# Editing a nanobody against a DUF3052 domain-containing protein

Target, a DUF3052 domain-containing protein (possibly a single domain of it): MSSTMSLAKKLNLKDGMKVRVVGKPADIDLDDVAVTSSPQAQALLVFVKTLAEVDAKCAPLIEAAKADRLAWAAYPKAGQMGTDLNRDVLWNHLEKQGIQGVRLVSIDAVWSAMRFRPAK

Starting nanobody, numbered sequentially along the chain: EVQLVESGGGLVQAGGSLRLFCAASGFDDDSYTDSWLRQAPGKRREWVALINIFDKISYADSVKDRFTISRDNAKNTVSLQMNSLKPEDTAIYFCARTNGVVSGSGVDAYDYWGQGTQVTVSS

Structure prediction before any mutation:
């Protein structure tokens, strides 16, 4: 409400599109985002806290991005969580895996999300 | 609601300078690509300069070394300093913004647009 754009709209979730969510912390609320467990979902949102978690969790994100589905990784904003992961680390690391960050959005005060597509 | 509002346009003699400002309001993300584009009468809108989501700056060849883009996140403003102005710089100048990573001249990359400000360079 205070934001002019809902989270579903920020994530480009069109008319009835549901997102497969992986690793979401219990304290995050995705209010207007419709969620599915389907591995065939057209949208994927993977929460990662650390660089090690990127390696452990992002195979489905890499697959989704390479198939040109909506592939989002959620990561901590700078200065949050005392982690070795940030925007630049995430972007550079996944580029080496063949996918490129193409869009960034804010989820809340702690988390941002980056959309990935196939690297050139 | 998100809004971009340009200001600072006007009439100036060739060789002169102008500074354009773009005021951004209602945006709640932490990184943006901000750009200036322009449209001369009867011509297509063309890209002029950008600061991308990673703070990298790029310029169109036609304005390189004459124009300087800057961004002040504390004031939510983007500026374009235009020096050594030429009659061919006459156009409506637009600021534009996206959450996307932009690498150059594409006008289709931007999600949000200002209404534009007229710059007229007389010979």
């Amino acid at each position: 409400m205070s934001s002019t754009m809902s989270l579903a709209k920020k994530l480009n979730l069109k008319d009835g599109m549901k997102v497969r969510v992986v690793g979401k912390p219990a304290d995050i609320d995705l209010d207007d985002v419709a969620v599915t467990s389907s591995p065939q979902a057209q949208a994927l949102l993977v929460f990662v806290k650390t660089l090690a978690e990127v390696d452990a969790k992002c195979a489905p994100l890499i697959e989704a991005a390479k198939a040109d589905r909506l592939a989002w990784a959620a990561y901590p904003k700078a200065g949050q969580m005392g982690t070795d992961l940030n925007r630049d680390v995430l972007w550079n690391h996944l580029e080496k895996q063949g996918i490129q960050g193409v869009r960034l959005v804010s989820i809340d005060a702690v988390w941002s999300a980056m959309r990935f597509r196939p690297a050139k | 609601e998100v809004q971009l509002v340009e200001s600072g346009g006007g009439l100036v003699q060739a060789g002169g300078s102008l500074r354009l400002f773009c005021a951004a309001s209602g945006f709640d993300d932490d990184s943006y690509t901000d750009s200036w584009l322009r449209q001369a009468p009867g011509k297509r809108r063309e890209w002029v300069a950008l600061i991308n989501i990673f703070d990298k700056i790029s310029y169109a060849d036609s304005v390189k070394d004459r124009f300087t883009i800057s961004r002040d996140n504390a004031k939510n403003t983007v500026s374009l300093q235009m020096n050594s102005l030429k009659p061919e710089d006459t156009a409506i100048y637009f600021c534009a913004r996206t959450n996307g990573v932009v690498s150059g001249s594409g006008v289709d990359a931007y999600d949000y647009w200002g209404q534009g400000t007229q710059v007229t360079v007389s010979s």

The structures and binding effects described here are computed estimates, and confirming them would take experiments.

## The CDR1 loop

Candidate 1 makes two edits to the starting nanobody: D to I at position 29 in CDR1 and Y to W at position 112 in CDR3. When both are applied, contact with the target is predicted to weaken.

The binder's D29 forms a salt bridge with target K10, rests against target V105 and S106, and hydrogen bonds to the backbone of S106. Its Y112 only grazes target M5. Neither new residue can be placed reliably. Isoleucine has no charge and no side-chain hydrogen bonding, so losing D29 is a plausible cause, although the effects of the two edits cannot be separated. The starting design remains the running best.

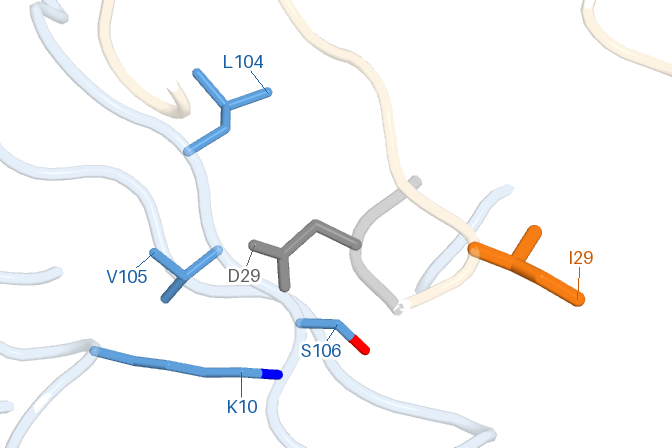
D to I at position 29, laid onto the earlier design's pose, with the old side chain in gray, the new one in orange and target K10, L104, V105 and S106 in blue. Dashes in these pictures mark polar contacts in a single prediction; the text goes by what most predictions agree on, which may be fewer bonds.

Candidate 2 pairs S to Y at position 31 in CDR1 with K to R at position 56 in CDR2. Here the edits lower predicted binding.

In the running best, binder S31 hydrogen bonds to target R87, while binder K56 has no consistent partner on the target. The candidate's pose is too uncertain to show new contacts. A tyrosine ring may be too large for a site where a short serine already reaches the arginine, but position 56 could contribute too. Neither edit is kept.

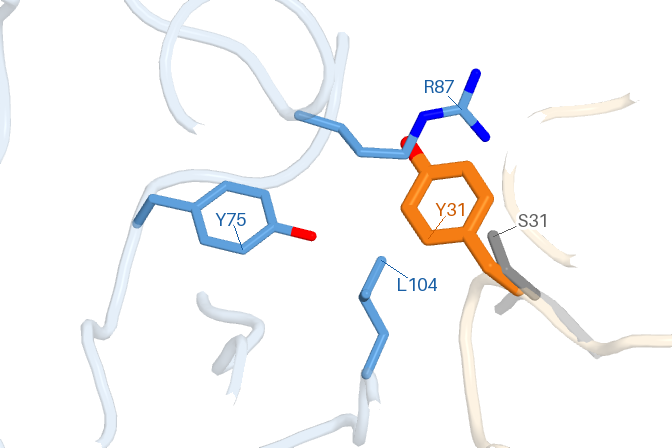
S to Y at position 31, with target Y75, R87 and L104.

Candidate 3 carries G to N at position 26, at the start of CDR1. This variant is modelled as a binder roughly equivalent to the running best.

Binder G26 brushes target T4, and N26 brushes target S2 and S3 just as lightly. The added amide finds no hydrogen bond on the target's N-terminal loop, which may be why it changes so little. Glycine stays.

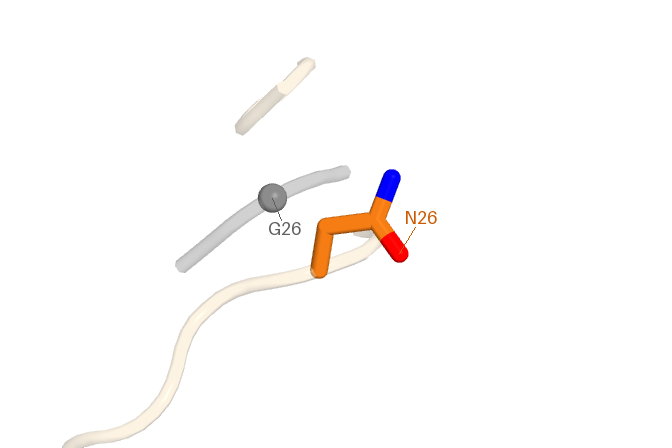
G to N at position 26, with no target residue close enough to draw.

## Around target R87, R103 and L104

Candidate 4 combines I to F at position 53 in CDR2 with G to D at position 100 in CDR3. If the binder takes on both, its predicted engagement with the target will likely be preserved.

Binder I53 lies against target L104 and uses its backbone to hydrogen bond to target R87. F53 keeps the nonpolar contact but loses the hydrogen bond. Meanwhile binder G100, which only skims target V102 and R103, becomes an aspartate that forms a salt bridge with R103. A gain at one position may be cancelling a loss at the other. The running best is unchanged.

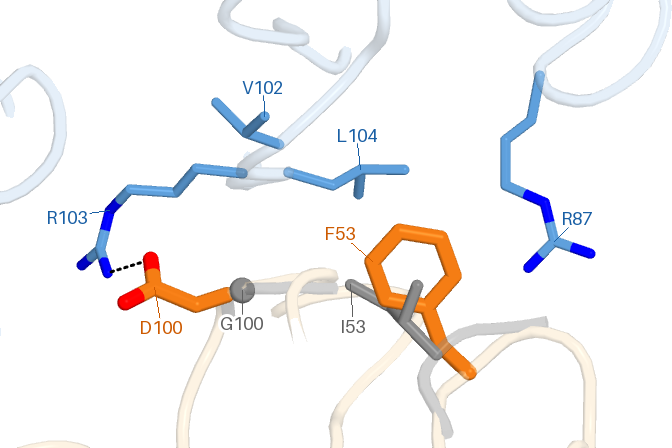
I to F at position 53 and G to D at position 100, with target R87, V102, R103 and L104.

Candidate 5 has S to M at position 31 in CDR1 and D to Y at position 111 in CDR3. When these edits are applied, modelled contact with the target should weaken.

Both original residues pair with target arginines: S31 through a hydrogen bond to R87, and D111 through a salt bridge with R103. No dependable pose emerges for their replacements. Methionine lacks the hydroxyl and tyrosine lacks the negative charge, so either loss could explain the result. Both edits are dropped.

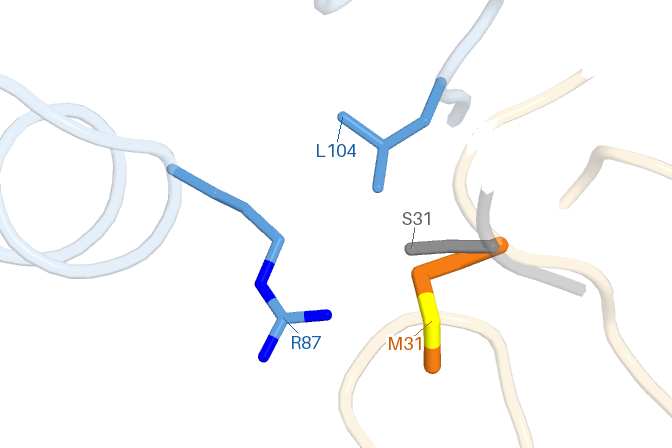
S to M at position 31, with target R87 and L104.

Candidate 6 combines I to L at position 53 with G to N at position 100. Here the pair raises predicted binding.

Binder L53 retains what isoleucine has, the contact with target L104 and the backbone hydrogen bond to target R87. Binder N100 turns glycine's glancing approach into a hydrogen bond with target R103, a natural pairing of an amide oxygen with arginine's donor groups. Elsewhere, binder V2 comes to rest against target S2. Unlike candidate 4, this one adds a partner for R103 without giving up the bond to R87, which may account for the difference, though this comparison alone cannot divide the credit. Both edits are carried forward in the new running best.

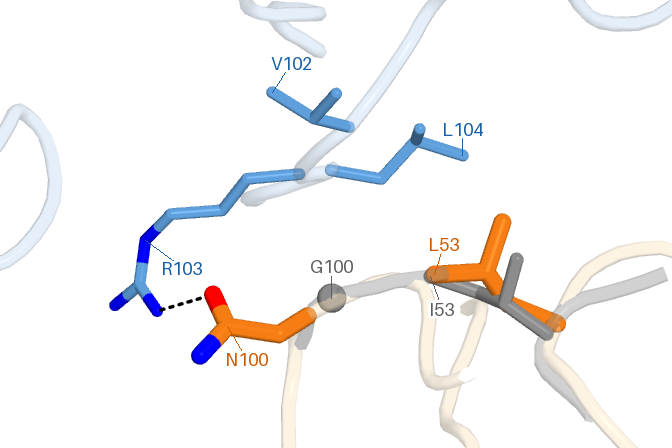
I to L at position 53 and G to N at position 100, with target V102, R103 and L104.

## The acidic stretch of CDR1 and its neighbor

Candidate 7 changes adjacent CDR1 residues, D to Y at position 29 and D to T at position 30. This variant behaves, in the prediction, as a severely compromised binder.

Binder D29 supplies the salt bridge with target K10, the close fit against target V105 and S106, and the hydrogen bond to the S106 backbone. Binder D30, in the running best, has only a faint contact with target K77 and S112. Where Y29 and T30 would sit is unresolved. Both candidates that replace D29 fare worse, suggesting that a small acid suits this spot beside a lysine, but each carries a second edit. The aspartates stay.

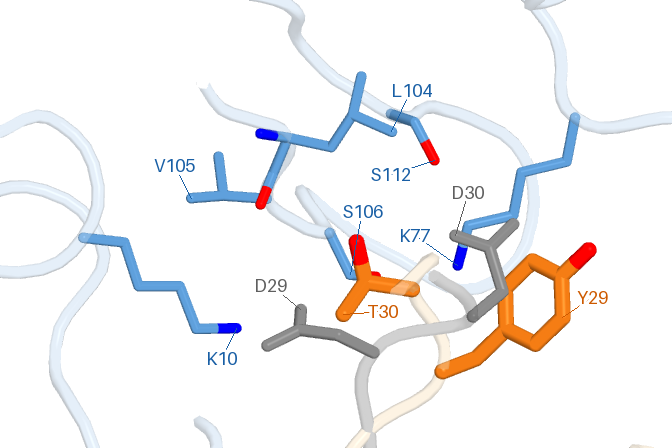
D to Y at position 29 and D to T at position 30, with target K10, K77, V105, S106 and S112.

Candidate 8 makes one CDR1 edit, F to L at position 27. If the binder takes it on, engagement with the target is expected to be preserved.

Neither F27 nor L27 holds a lasting contact with the target, so the smaller side chain has little to lose at the interface. Binder V101 picks up a contact with target W91, with no clear benefit overall. The edit is not kept.

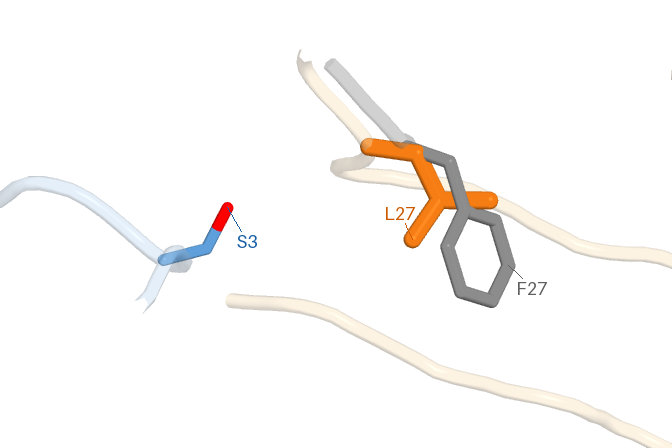
F to L at position 27, with target S3.

## The CDR3 loop

Candidate 9 introduces G to R at position 106 of the binder, in CDR3. When this edit is applied, contact with the target is predicted to strengthen.

Neither the glycine nor the arginine engages the target consistently. The new contacts appear in CDR1 instead: binder D28 meets target T4, binder D30 hydrogen bonds to target S112, and binder S31 settles against target L104. Replacing a flexible glycine might alter the loop and how the nanobody sits, but the contacts at the edited position do not explain the gain. R106 joins the running best.

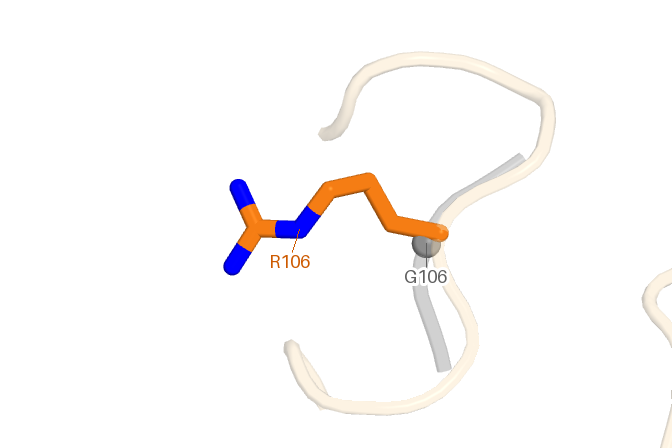
G to R at position 106, with no target residue near enough to show.

Candidate 10 has N to D at position 100. Here the edit keeps computed binding steady.

Binder N100 lies along target R103 and hydrogen bonds to it. D100 also lies along R103 and forms a salt bridge. The two side chains have nearly the same shape and both offer oxygen to the arginine, so a polar partner of this size seems to matter more than a full charge. The running best keeps N100.

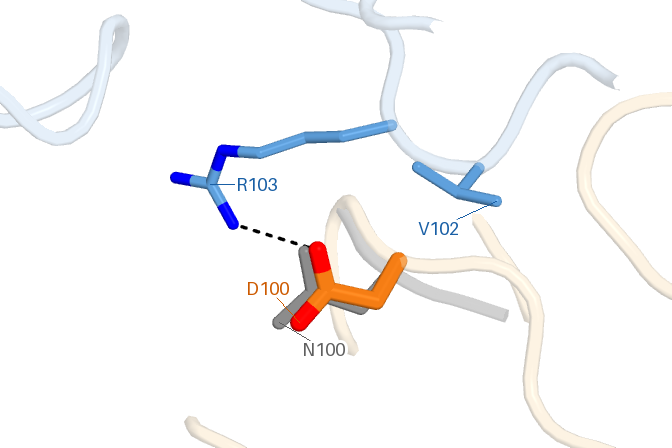
N to D at position 100, with target V102 and R103.

Candidate 11 carries V to L at position 101. This variant is modelled as an improved binder.

Before and after, binder residue 101 makes a backbone-to-backbone hydrogen bond with target V102 and nestles against that same strand residue. Leucine reaches further than valine and may cover the nonpolar surface better, but this is an inference, since the kinds of contact are unchanged. L101 is carried into the running best.

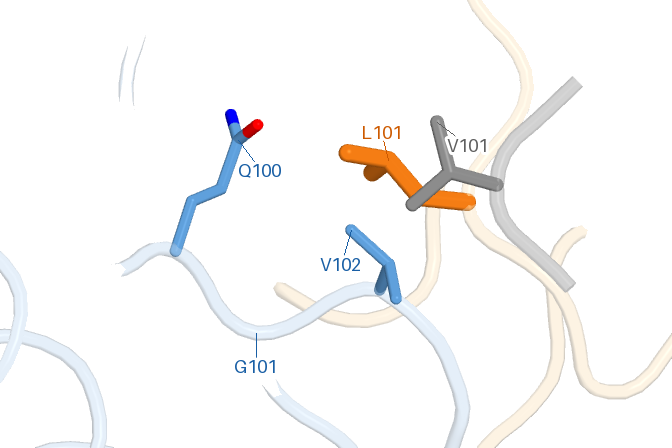
V to L at position 101, with target Q100, G101 and V102.

Candidate 12 makes the edit L to F at position 101. If the binder takes on phenylalanine here, its predicted engagement with the target will likely be impaired.

F101 keeps both the backbone hydrogen bond and the packing with target V102, so no lost contact accounts for the decline. With leucine ahead of both the smaller valine and the larger phenylalanine, the site may prefer a medium, flexible side chain and accommodate a rigid ring less well. L101 stays.

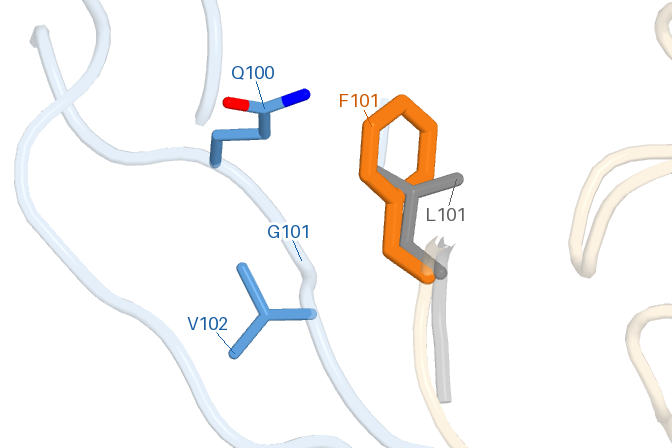
L to F at position 101, with target Q100, G101 and V102.

Candidate 13 has S to G at position 105, further along the binder's CDR3. When it is applied, modelled contact with the target should persist essentially unchanged.

Neither residue maintains contact with the target, so the serine hydroxyl appears to contribute little to the interface. The running best retains serine.

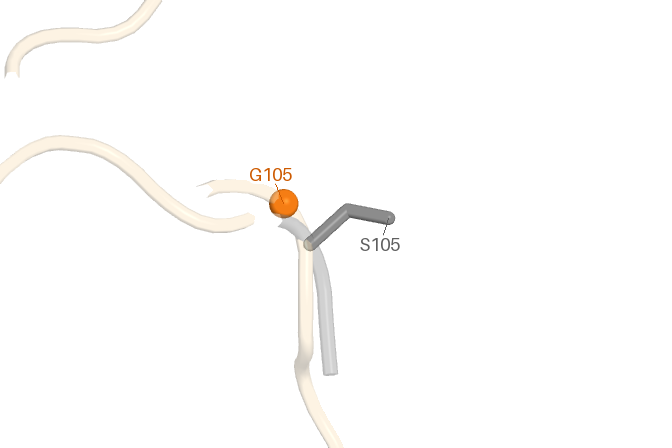
S to G at position 105, with no target residue close enough to draw.

Candidate 14 introduces V to T at position 107, also in CDR3. Here the edit leaves predicted binding about level.

Threonine has valine's branched shape with a hydroxyl in place of a methyl group. Neither finds a regular partner on the target, which fits the indifference to polarity. The edit is not carried forward.

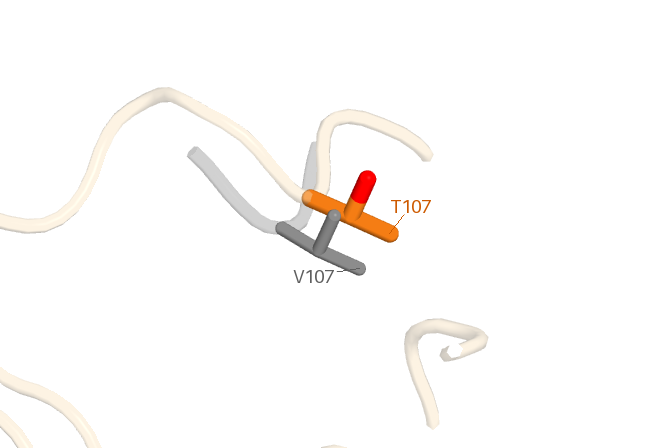
V to T at position 107, with no target residue near enough to show.

## Position 26 in CDR1 and position 100 in CDR3

Candidate 15 carries G to T at position 26. This variant is predicted to behave as a compromised binder.

Neither G26 nor T26 stays in touch with the target, and binder D28 even gains a contact with target S3, so the contacts leave the decline unexplained. Asparagine is tolerated here in candidate 3, on an earlier design, which argues against a strict need for glycine. Threonine's branching next to the backbone may suit the loop poorly. G26 stays.

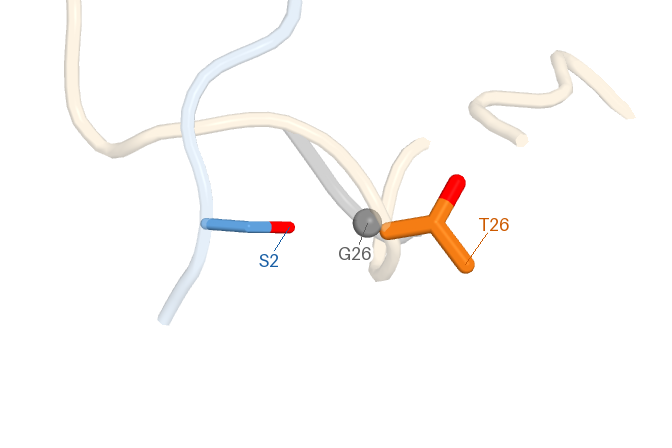
G to T at position 26, with target S2.

Candidate 16 makes the edit N to G at position 100. If the binder takes it on, engagement with the target is expected to be greatly impaired.

The hydrogen bond and packing between binder N100 and target R103 disappear, leaving a glycine that merely skims target V102 and R103. Binder S31 also loses its contact with target L104. New hydrogen bonds, from the backbone of binder D28 to target S106 and from binder N99 to target R103, evidently do not compensate. This edit isolates position 100, and so supports a major role for its side chain in the running best. N100 stays.

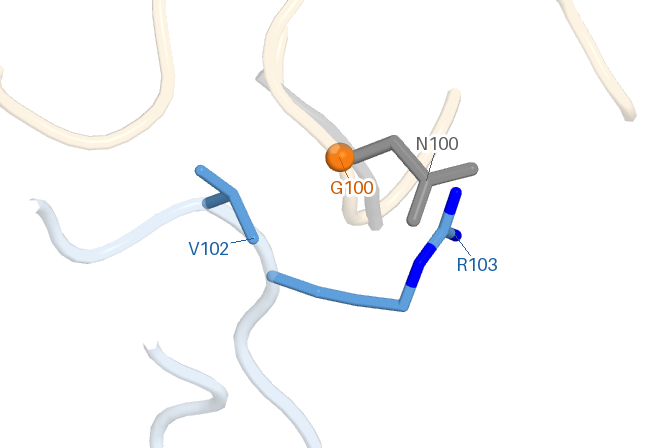
N to G at position 100, with target V102 and R103.

## The whole interface

The overall best design is candidate 11: EVQLVESGGGLVQAGGSLRLFCAASGFDDDSYTDSWLRQAPGKRREWVALINLFDKISYADSVKDRFTISRDNAKNTVSLQMNSLKPEDTAIYFCARTNNLVSGSRVDAYDYWGQGTQVTVSS

It carries I to L at position 53, G to N at position 100, V to L at position 101 and G to R at position 106. It is predicted to be a far better binder than the starting design, with moderate confidence in the modelled interface.

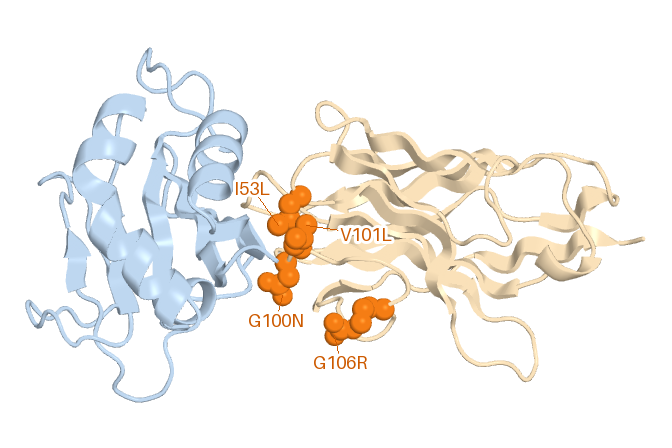
The whole final complex, with the target in pale blue, the binder in pale orange and the side chains that differ from the start as orange spheres.

The predictions favor a CDR3 that runs along the target strand from V102 to L104, with binder N99 and L101 pairing backbone to backbone with target L104 and V102 respectively. Between them, position 100 wants a short polar partner for target R103, either asparagine or aspartate. Position 101 does best with leucine among the residues tried. Arginine at binder position 106 is favored over glycine, apparently through an indirect effect.

In CDR2, the favored design sets nonpolar L53 and F54 against target L104, with F54 also reaching target W91 and M114. Target R87 is met by polar groups from the binder: S31, the backbone of L53 and the acid of D55. In CDR1, acidic D28 and D29 pair with target K10. Several of these roles rest on modelled contacts alone, and leucine's advantage over isoleucine at position 53 is never isolated.

The predictions argue against glycine at binder position 100, phenylalanine at 101 and threonine at 26. Less directly, since the evidence comes from paired edits, they discourage replacing D29 or S31 with larger, less polar residues. The modest edits tried at binder positions 27, 105 and 107, which lack lasting contact with the target, make little predicted difference.